Engineer: The target is a 2OG-Fe(II) oxygenase superfamily protein from Gammaproteobacteria: MSDLFASNEVEILDHGQGLFQIRNLVNTEATMAAIHEVAKQAPFRHMMTPMGHHMKVATTNCGEYGWIAQPSGYGYSRNDPESGQSWPAMPDTIRTISDDVIAHLNLPKYSPDACLINRYDIGTSMGRHQDKDEANFDYPIISVSLGLPAIFQVVGPKRQGKATYYSVSDGDVFILSGQARLYYHGVNTVKANPNQPELQQRYNLTLRRSQP

The starting design is a 66-residue minibinder: MTLDEAKRIFRELARSFVRNGAISGDDLELLMKAARTLGAPLSSDDPENDEDDSKVLLPIILAQLQ

The predicted pose of the binder on its target:
Amino acid sequence: MSDLFASNEVEILDHGQGLFQIRNLVNTEATMAAIHEVAKQAPFRHMMTPMGHHMKVATTNCGEYGWIAQPSGYGYSRNDPESGQSWPAMPDTIRTISDDVIAHLNLPKYSPDACLINRYDIGTSMGRHQDKDEANFDYPIISVSLGLPAIFQVVGPKRQGKATYYSVSDGDVFILSGQARLYYHGVNTVKANPNQPELQQRYNLTLRRSQP
Amino acid sequence: MTLDEAKRIFRELARSFVRNGAISGDDLELLMKAARTLGAPLSSDDPENDEDDSKVLLPIILAQLQ
Repeated sequence: MSDLFASNEVEILDHGQGLFQIRNLVNTEATMAAIHEVAKQAPFRHMMTPMGHHMKVATTNCGEYGWIAQPSGYGYSRNDPESGQSWPAMPDTIRTISDDVIAHLNLPKYSPDACLINRYDIGTSMGRHQDKDEANFDYPIISVSLGLPAIFQVVGPKRQGKATYYSVSDGDVFILSGQARLYYHGVNTVKANPNQPELQQRYNLTLRRSQP
Repeated sequence: MTLDEAKRIFRELARSFVRNGAISGDDLELLMKAARTLGAPLSSDDPENDEDDSKVLLPIILAQLQ
């Protein structure tokens, strides 16, 4: 008799240096519904970077602040520049994920004020970068994966060098904290899954504390 | 590599990757090589897709555990 079904419990994988992965924490159906509700109010868009390129990954936000890219730079804004309105309020389903992560990892209590939501079409990737637009790096990045699986790569404090590769599947949570909070990381090209032809996209949401 | 060797390597590395959640670049390359020998799908039309064949293999990896 296999114990594989006992693995439905929350599973914490400590990858060292403040990198954690949590399995079986997230209600993926409810989280996708919350993402769609956000997107009704603030549709996904391809932001223009300071280098003058439209991002291949489609982006939106929920919460008090949203991460934006503009020709003038990267940063956080209370308002969606597309509509001139506040970002949608962070759904309770999404905020509860951060509460659950904080509890399971015994992190200091805090409230995220922003949730960046990225949509990866098949054939898109995200190059090596740091998440460094936040005011205080003592707060972790909580990253939730939904839809198509991906390979997440983490390098280290410098962009160059060999990466370690991590599998991020539907419902996985990845946490960048401690030393790893500022590590370079990226997402390899998202591919179709022939066993799930109805899945055409990967979604990723990242809960952040953008302000002090 | 032989089919028997590829099955052994795939099972060992795929189970390790799923269990640990992490894999080195060298082991990922070896896992991909074993998968190719076993006849798993590869995209030959897009060089970038060769780098990410692990995404196509994730359902196959999970099936090995069931």

How does it sit?

Analyst: Every structure and outcome here is a computed prediction, with no lab measurement behind it. The binder lies along a target strand, its Gly21 and Ile23 making backbone hydrogen bonds with target Ser167 and Tyr165. Binder Phe17, Ala22, Ile23 and Leu28 pack along that stretch. Binder Val18 hydrogen-bonds through its backbone to target Arg23, binder Asp26 forms a salt bridge with target Lys162, and binder Pro59 rests on target Asn193 and Asn195. Each trial mutates the best binder so far, the reference.

Engineer: What is the outcome of threonine in place of Asp53 and arginine in place of Lys55?

Analyst: Improved predicted binding, making this the reference. Neither position holds a steady target contact before or after. The binder shifts and its Gly21 loses the backbone bond, so the contacts don't explain the gain.

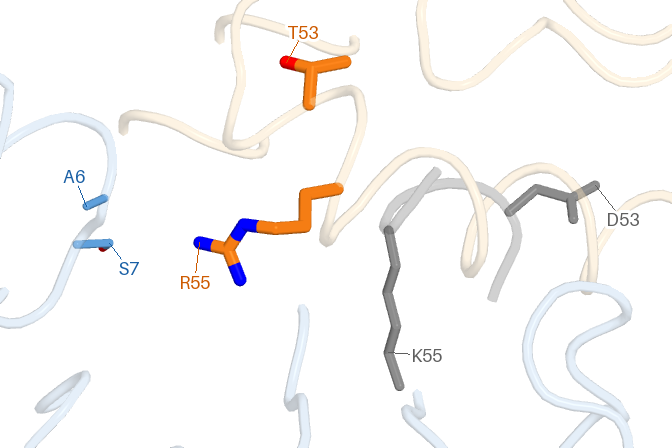
Threonine in place of Asp53 and arginine in place of Lys55 near target Ala6 and Ser7, with old side chains gray, new ones orange and target residues blue. The close-ups each come from a single predicted structure, whose polar contacts are dashed; only those that persist from model to model count as bonds in the text.

Engineer: Do glutamine in place of Phe17 and serine in place of Ile23 reduce affinity?

Analyst: Yes, predicted affinity falls sharply, and the binder has no reliable placement. In the reference, Phe17 covers target Tyr165, Tyr166 and Ser167, and binder Ile23 also meets Tyr165. Polar replacements probably weaken that hydrophobic packing, though either could be responsible.

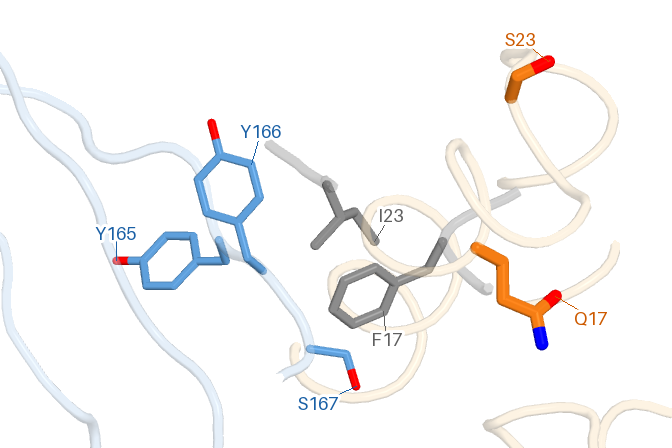
Glutamine in place of Phe17 and serine in place of Ile23, overlaid on the reference pose by target Tyr165, Tyr166 and Ser167.

Engineer: Is valine in place of Ile23, with serine in place of Glu51, an improvement?

Analyst: No, a predicted regression. Valine keeps the backbone bond and packing with target Tyr165, while position 51 stays without steady contact. The smaller valine may fit less snugly, but its effect isn't isolated.

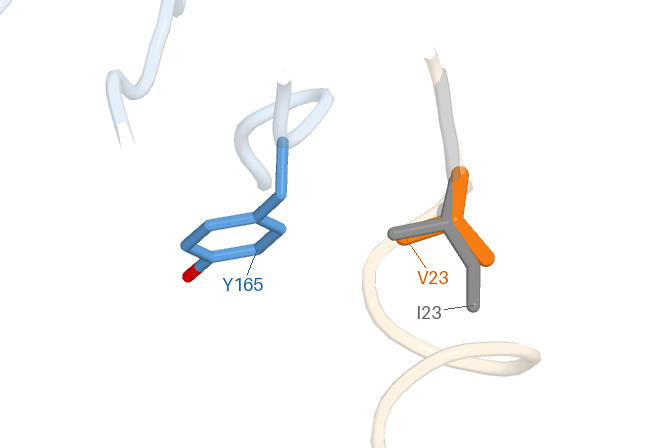
Valine in place of Ile23, beside target Tyr165.

Engineer: Characterise the outcome of methionine in place of Phe17 and alanine in place of Pro59.

Analyst: Greatly impaired predicted binding, with an uncertain pose. Pro59 only grazes target Asn193 in the reference, so losing the flat ring against the target's tyrosines seems the likelier cause.

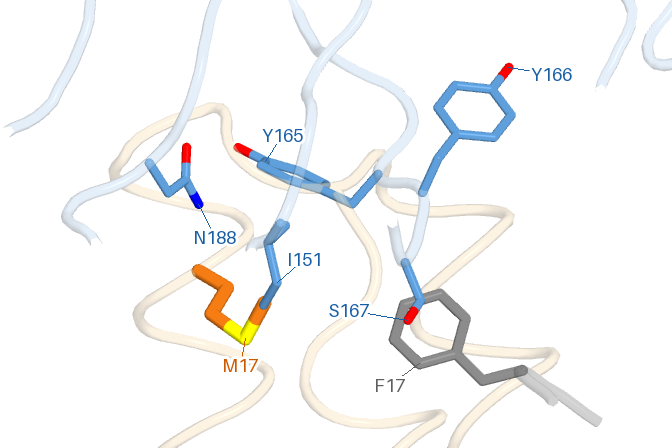
Methionine in place of Phe17, overlaid on the reference pose near target Tyr165, Tyr166 and Ser167.

Engineer: Do leucine in place of Phe17 and lysine in place of Glu51 lower affinity?

Analyst: Yes, steeply in the prediction, and no convincing pose emerges. Glu51 has no lasting contact to lose, although reversing its charge could matter. Leucine is hydrophobic, which suggests the target strand needs phenylalanine's shape too.

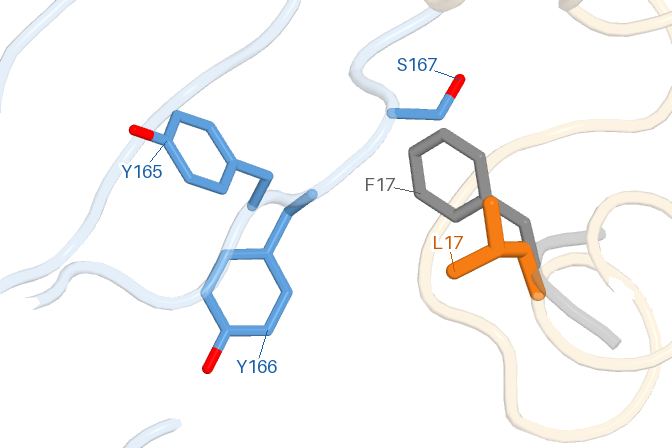
Leucine in place of Phe17, overlaid on the reference pose by target Tyr165, Tyr166 and Ser167.

Engineer: Does alanine in place of Ser24, with asparagine in place of Asp52, improve binding?

Analyst: No, it is predicted to bind worse. Position 24 brushes target Tyr165 either way, and position 52 has no regular target partner. The contacts leave this unexplained.

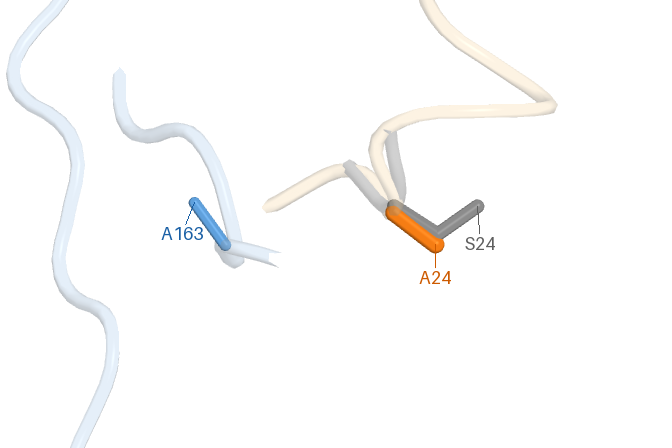
Alanine in place of Ser24, near target Ala163.

Engineer: What comes of alanine in place of Asp52 and valine in place of Gln66?

Analyst: Essentially unchanged predicted binding, so the reference stands. Position 52 remains unengaged, and position 66 trades a faint touch on target Pro194 for one on Lys191. Both seem peripheral.

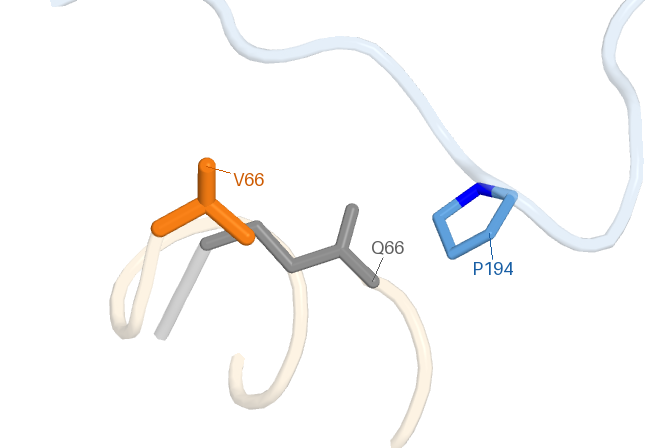
Valine in place of Gln66, near target Pro194.

Engineer: Does tryptophan in place of Arg55 reduce affinity?

Analyst: Yes, expected affinity drops, though neither side chain steadily touches the target. The pose moves, adding bonds from the backbones of binder Arg19 and Gly21 to target Arg23 and Ser167. Those gains don't account for a loss; arginine may help indirectly.

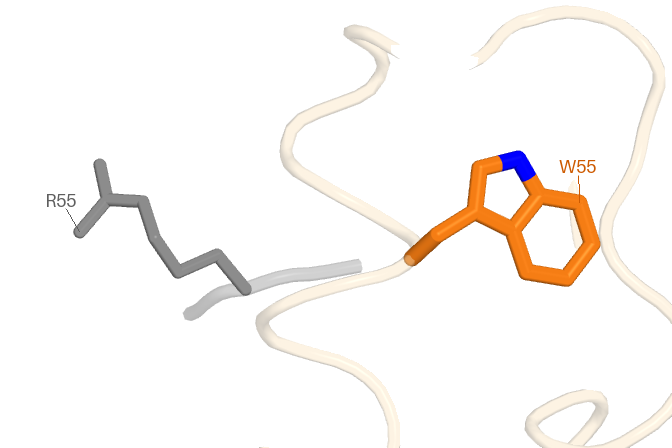
Tryptophan in place of Arg55, with no target residue close enough to draw.

Engineer: Is tryptophan in place of Val18 an improvement?

Analyst: No, a large predicted regression, leaving the pose in doubt. Valine bonds to target Arg23 through its backbone, which tryptophan could also do, so the bulky ring may crowd the site or disturb the binder's first helix.

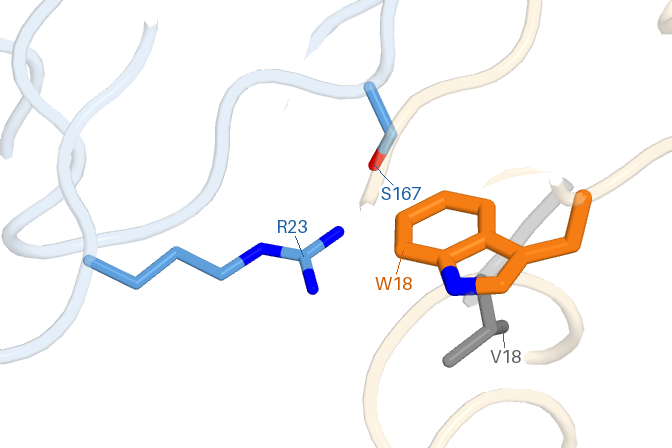
Tryptophan in place of Val18, overlaid on the reference pose by target Arg23 and Ser167.

Engineer: How do leucine in place of Asp26 and arginine in place of Glu51 fare?

Analyst: Modelled binding is about the same, and the reference stays. The salt bridge to target Lys162 disappears, and neither new residue finds a steady partner. That bridge appears dispensable, unless the arginine compensates.

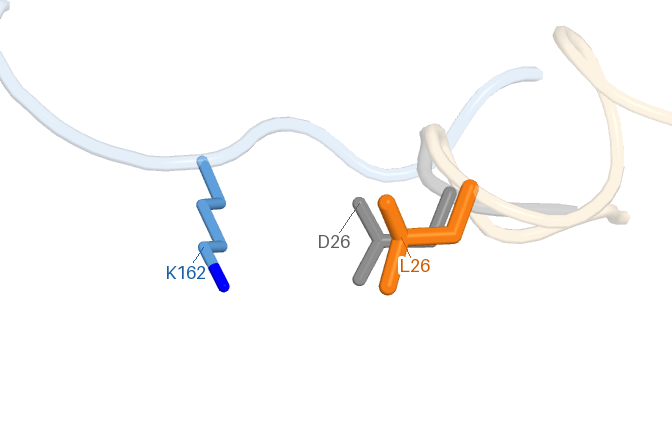
Leucine in place of Asp26, near target Lys162.

Engineer: Do glutamate in place of Arg55 and arginine in place of Ile60 weaken affinity?

Analyst: Yes, predicted affinity falls heavily, with no dependable pose. Ile60 packs against target Pro149, a nonpolar contact that a charge probably suits poorly. Yet replacing Arg55 alone also hurts, so both mutations may contribute.

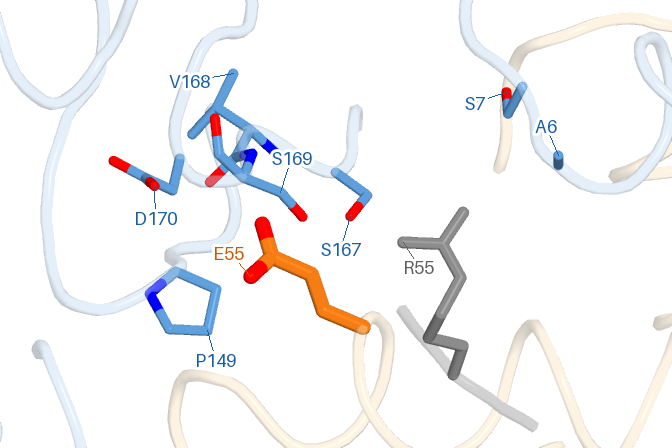
Glutamate in place of Arg55, overlaid on the reference pose with target residues including Pro149, Ser169 and Asp170.

Engineer: Is threonine in place of Phe17, with serine in place of Leu57, an improvement?

Analyst: No, a severe predicted regression, and the binder can't be placed with confidence. Threonine probably can't cover the target strand as the ring does. Leu57 only skims target Ser167, but might support the binder's fold.

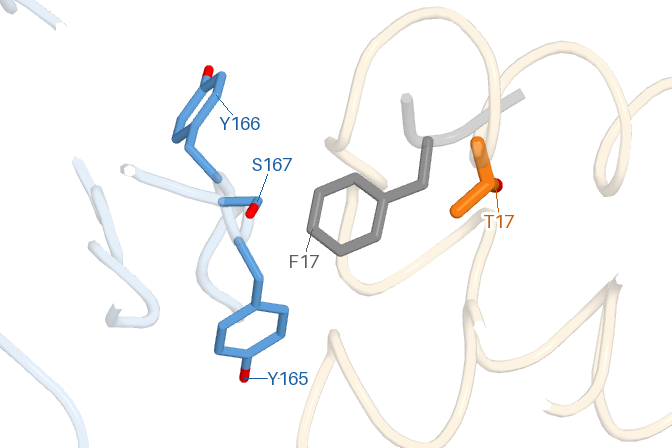
Threonine in place of Phe17, with target Tyr165, Tyr166 and Ser167.

Engineer: Characterise the outcome of aspartate in place of Gln66.

Analyst: Predicted binding is roughly unchanged, so the mutation isn't kept. A light touch on target Pro194 gives way to a salt bridge with target Lys191, and binder Gly21 regains its backbone bond. At the chain's end, water may compete away a charge pair's benefit.

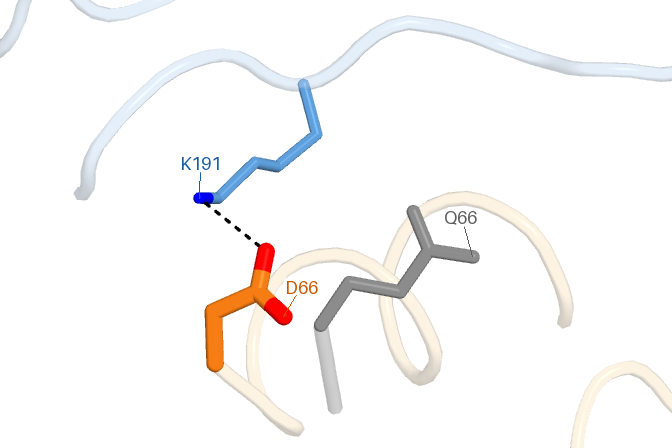
Aspartate in place of Gln66, beside target Lys191.

Engineer: Does tyrosine in place of Leu62 reduce affinity?

Analyst: No, it raises predicted affinity greatly and becomes the reference. Leucine has no steady contact, whereas tyrosine packs against target Pro149, Ala192, Asn193 and Pro194 and hydrogen-bonds to the backbone of target Lys191 and Ala192. A ring with a polar tip plausibly suits these prolines and the accessible loop backbone.

The binder also shifts, gaining bonds from its Gly21, Gly25 and Pro47 backbones to target Ser167, Ala163 and Tyr165, respectively. Binder Ile60 and Gln64 lose their packing on target Pro149 and Ile151.

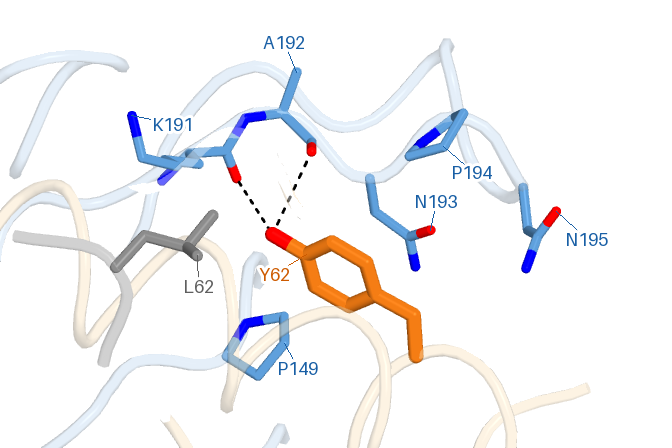
Tyrosine in place of Leu62, with target Pro149 and Lys191 through Asn195.

Engineer: Is alanine in place of Gly25, with arginine in place of Gln64, an improvement?

Analyst: Yes, a predicted improvement, and both are kept. Alanine retains the backbone bond to target Ala163 and adds packing on target Lys162; its methyl may also steady the binder's second helix. Position 64, previously free of steady contact, now puts a positive charge near target Arg23, which looks unfavorable. Binder Asp50 gains packing on target Thr189. Neither mutation can be credited separately.

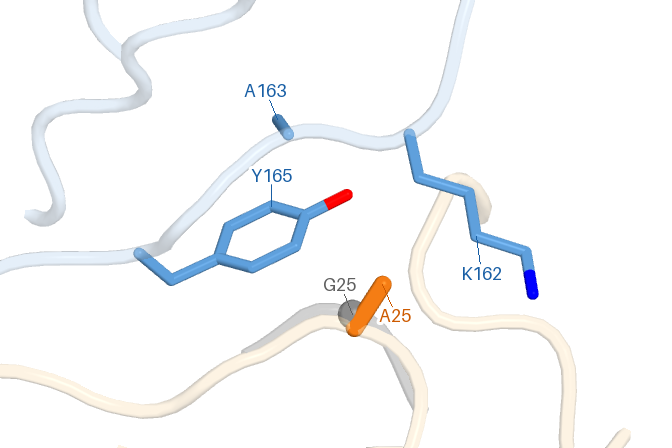
Alanine in place of Gly25, with target Lys162, Ala163 and Tyr165.

Engineer: Which design ranks highest?

Analyst: The one carrying Ala25, Thr53, Arg55, Tyr62 and Arg64, with a confident modelled interface and far better predicted binding than the start: MTLDEAKRIFRELARSFVRNGAISADDLELLMKAARTLGAPLSSDDPENDEDTSRVLLPIIYARLQ

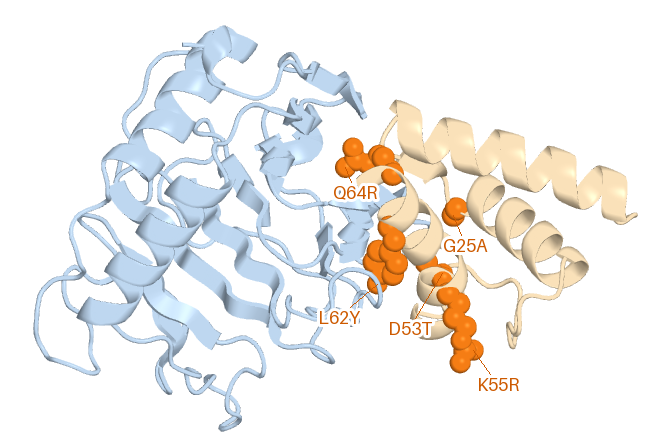
The final complex, with the target pale blue, the binder pale orange and side chains that differ from the start as orange spheres.

Engineer: What does this target want from a binder?

Analyst: The predictions favor backbone pairing from binder positions 21, 23 and 25 along target Ala163 to Ser167, with hydrophobic cover from binder Phe17 and Ile23 and a small residue at 25. They also favor tyrosine at binder position 62, reaching target Pro149 and the loop around Asn193, the clearest gain from a single mutation. Nearby, binder Leu57, Leu58, Ile61 and Leu65 supply nonpolar packing around target Pro149 and Ile151.

On the binder, they disfavor tryptophan at 18 or 55, where valine and arginine fare better. Every variant lacking Phe17 ranks far lower, although each carries another mutation. Gaining or losing a peripheral salt bridge changes little, so the predictions put well-fitted packing and backbone hydrogen bonds first.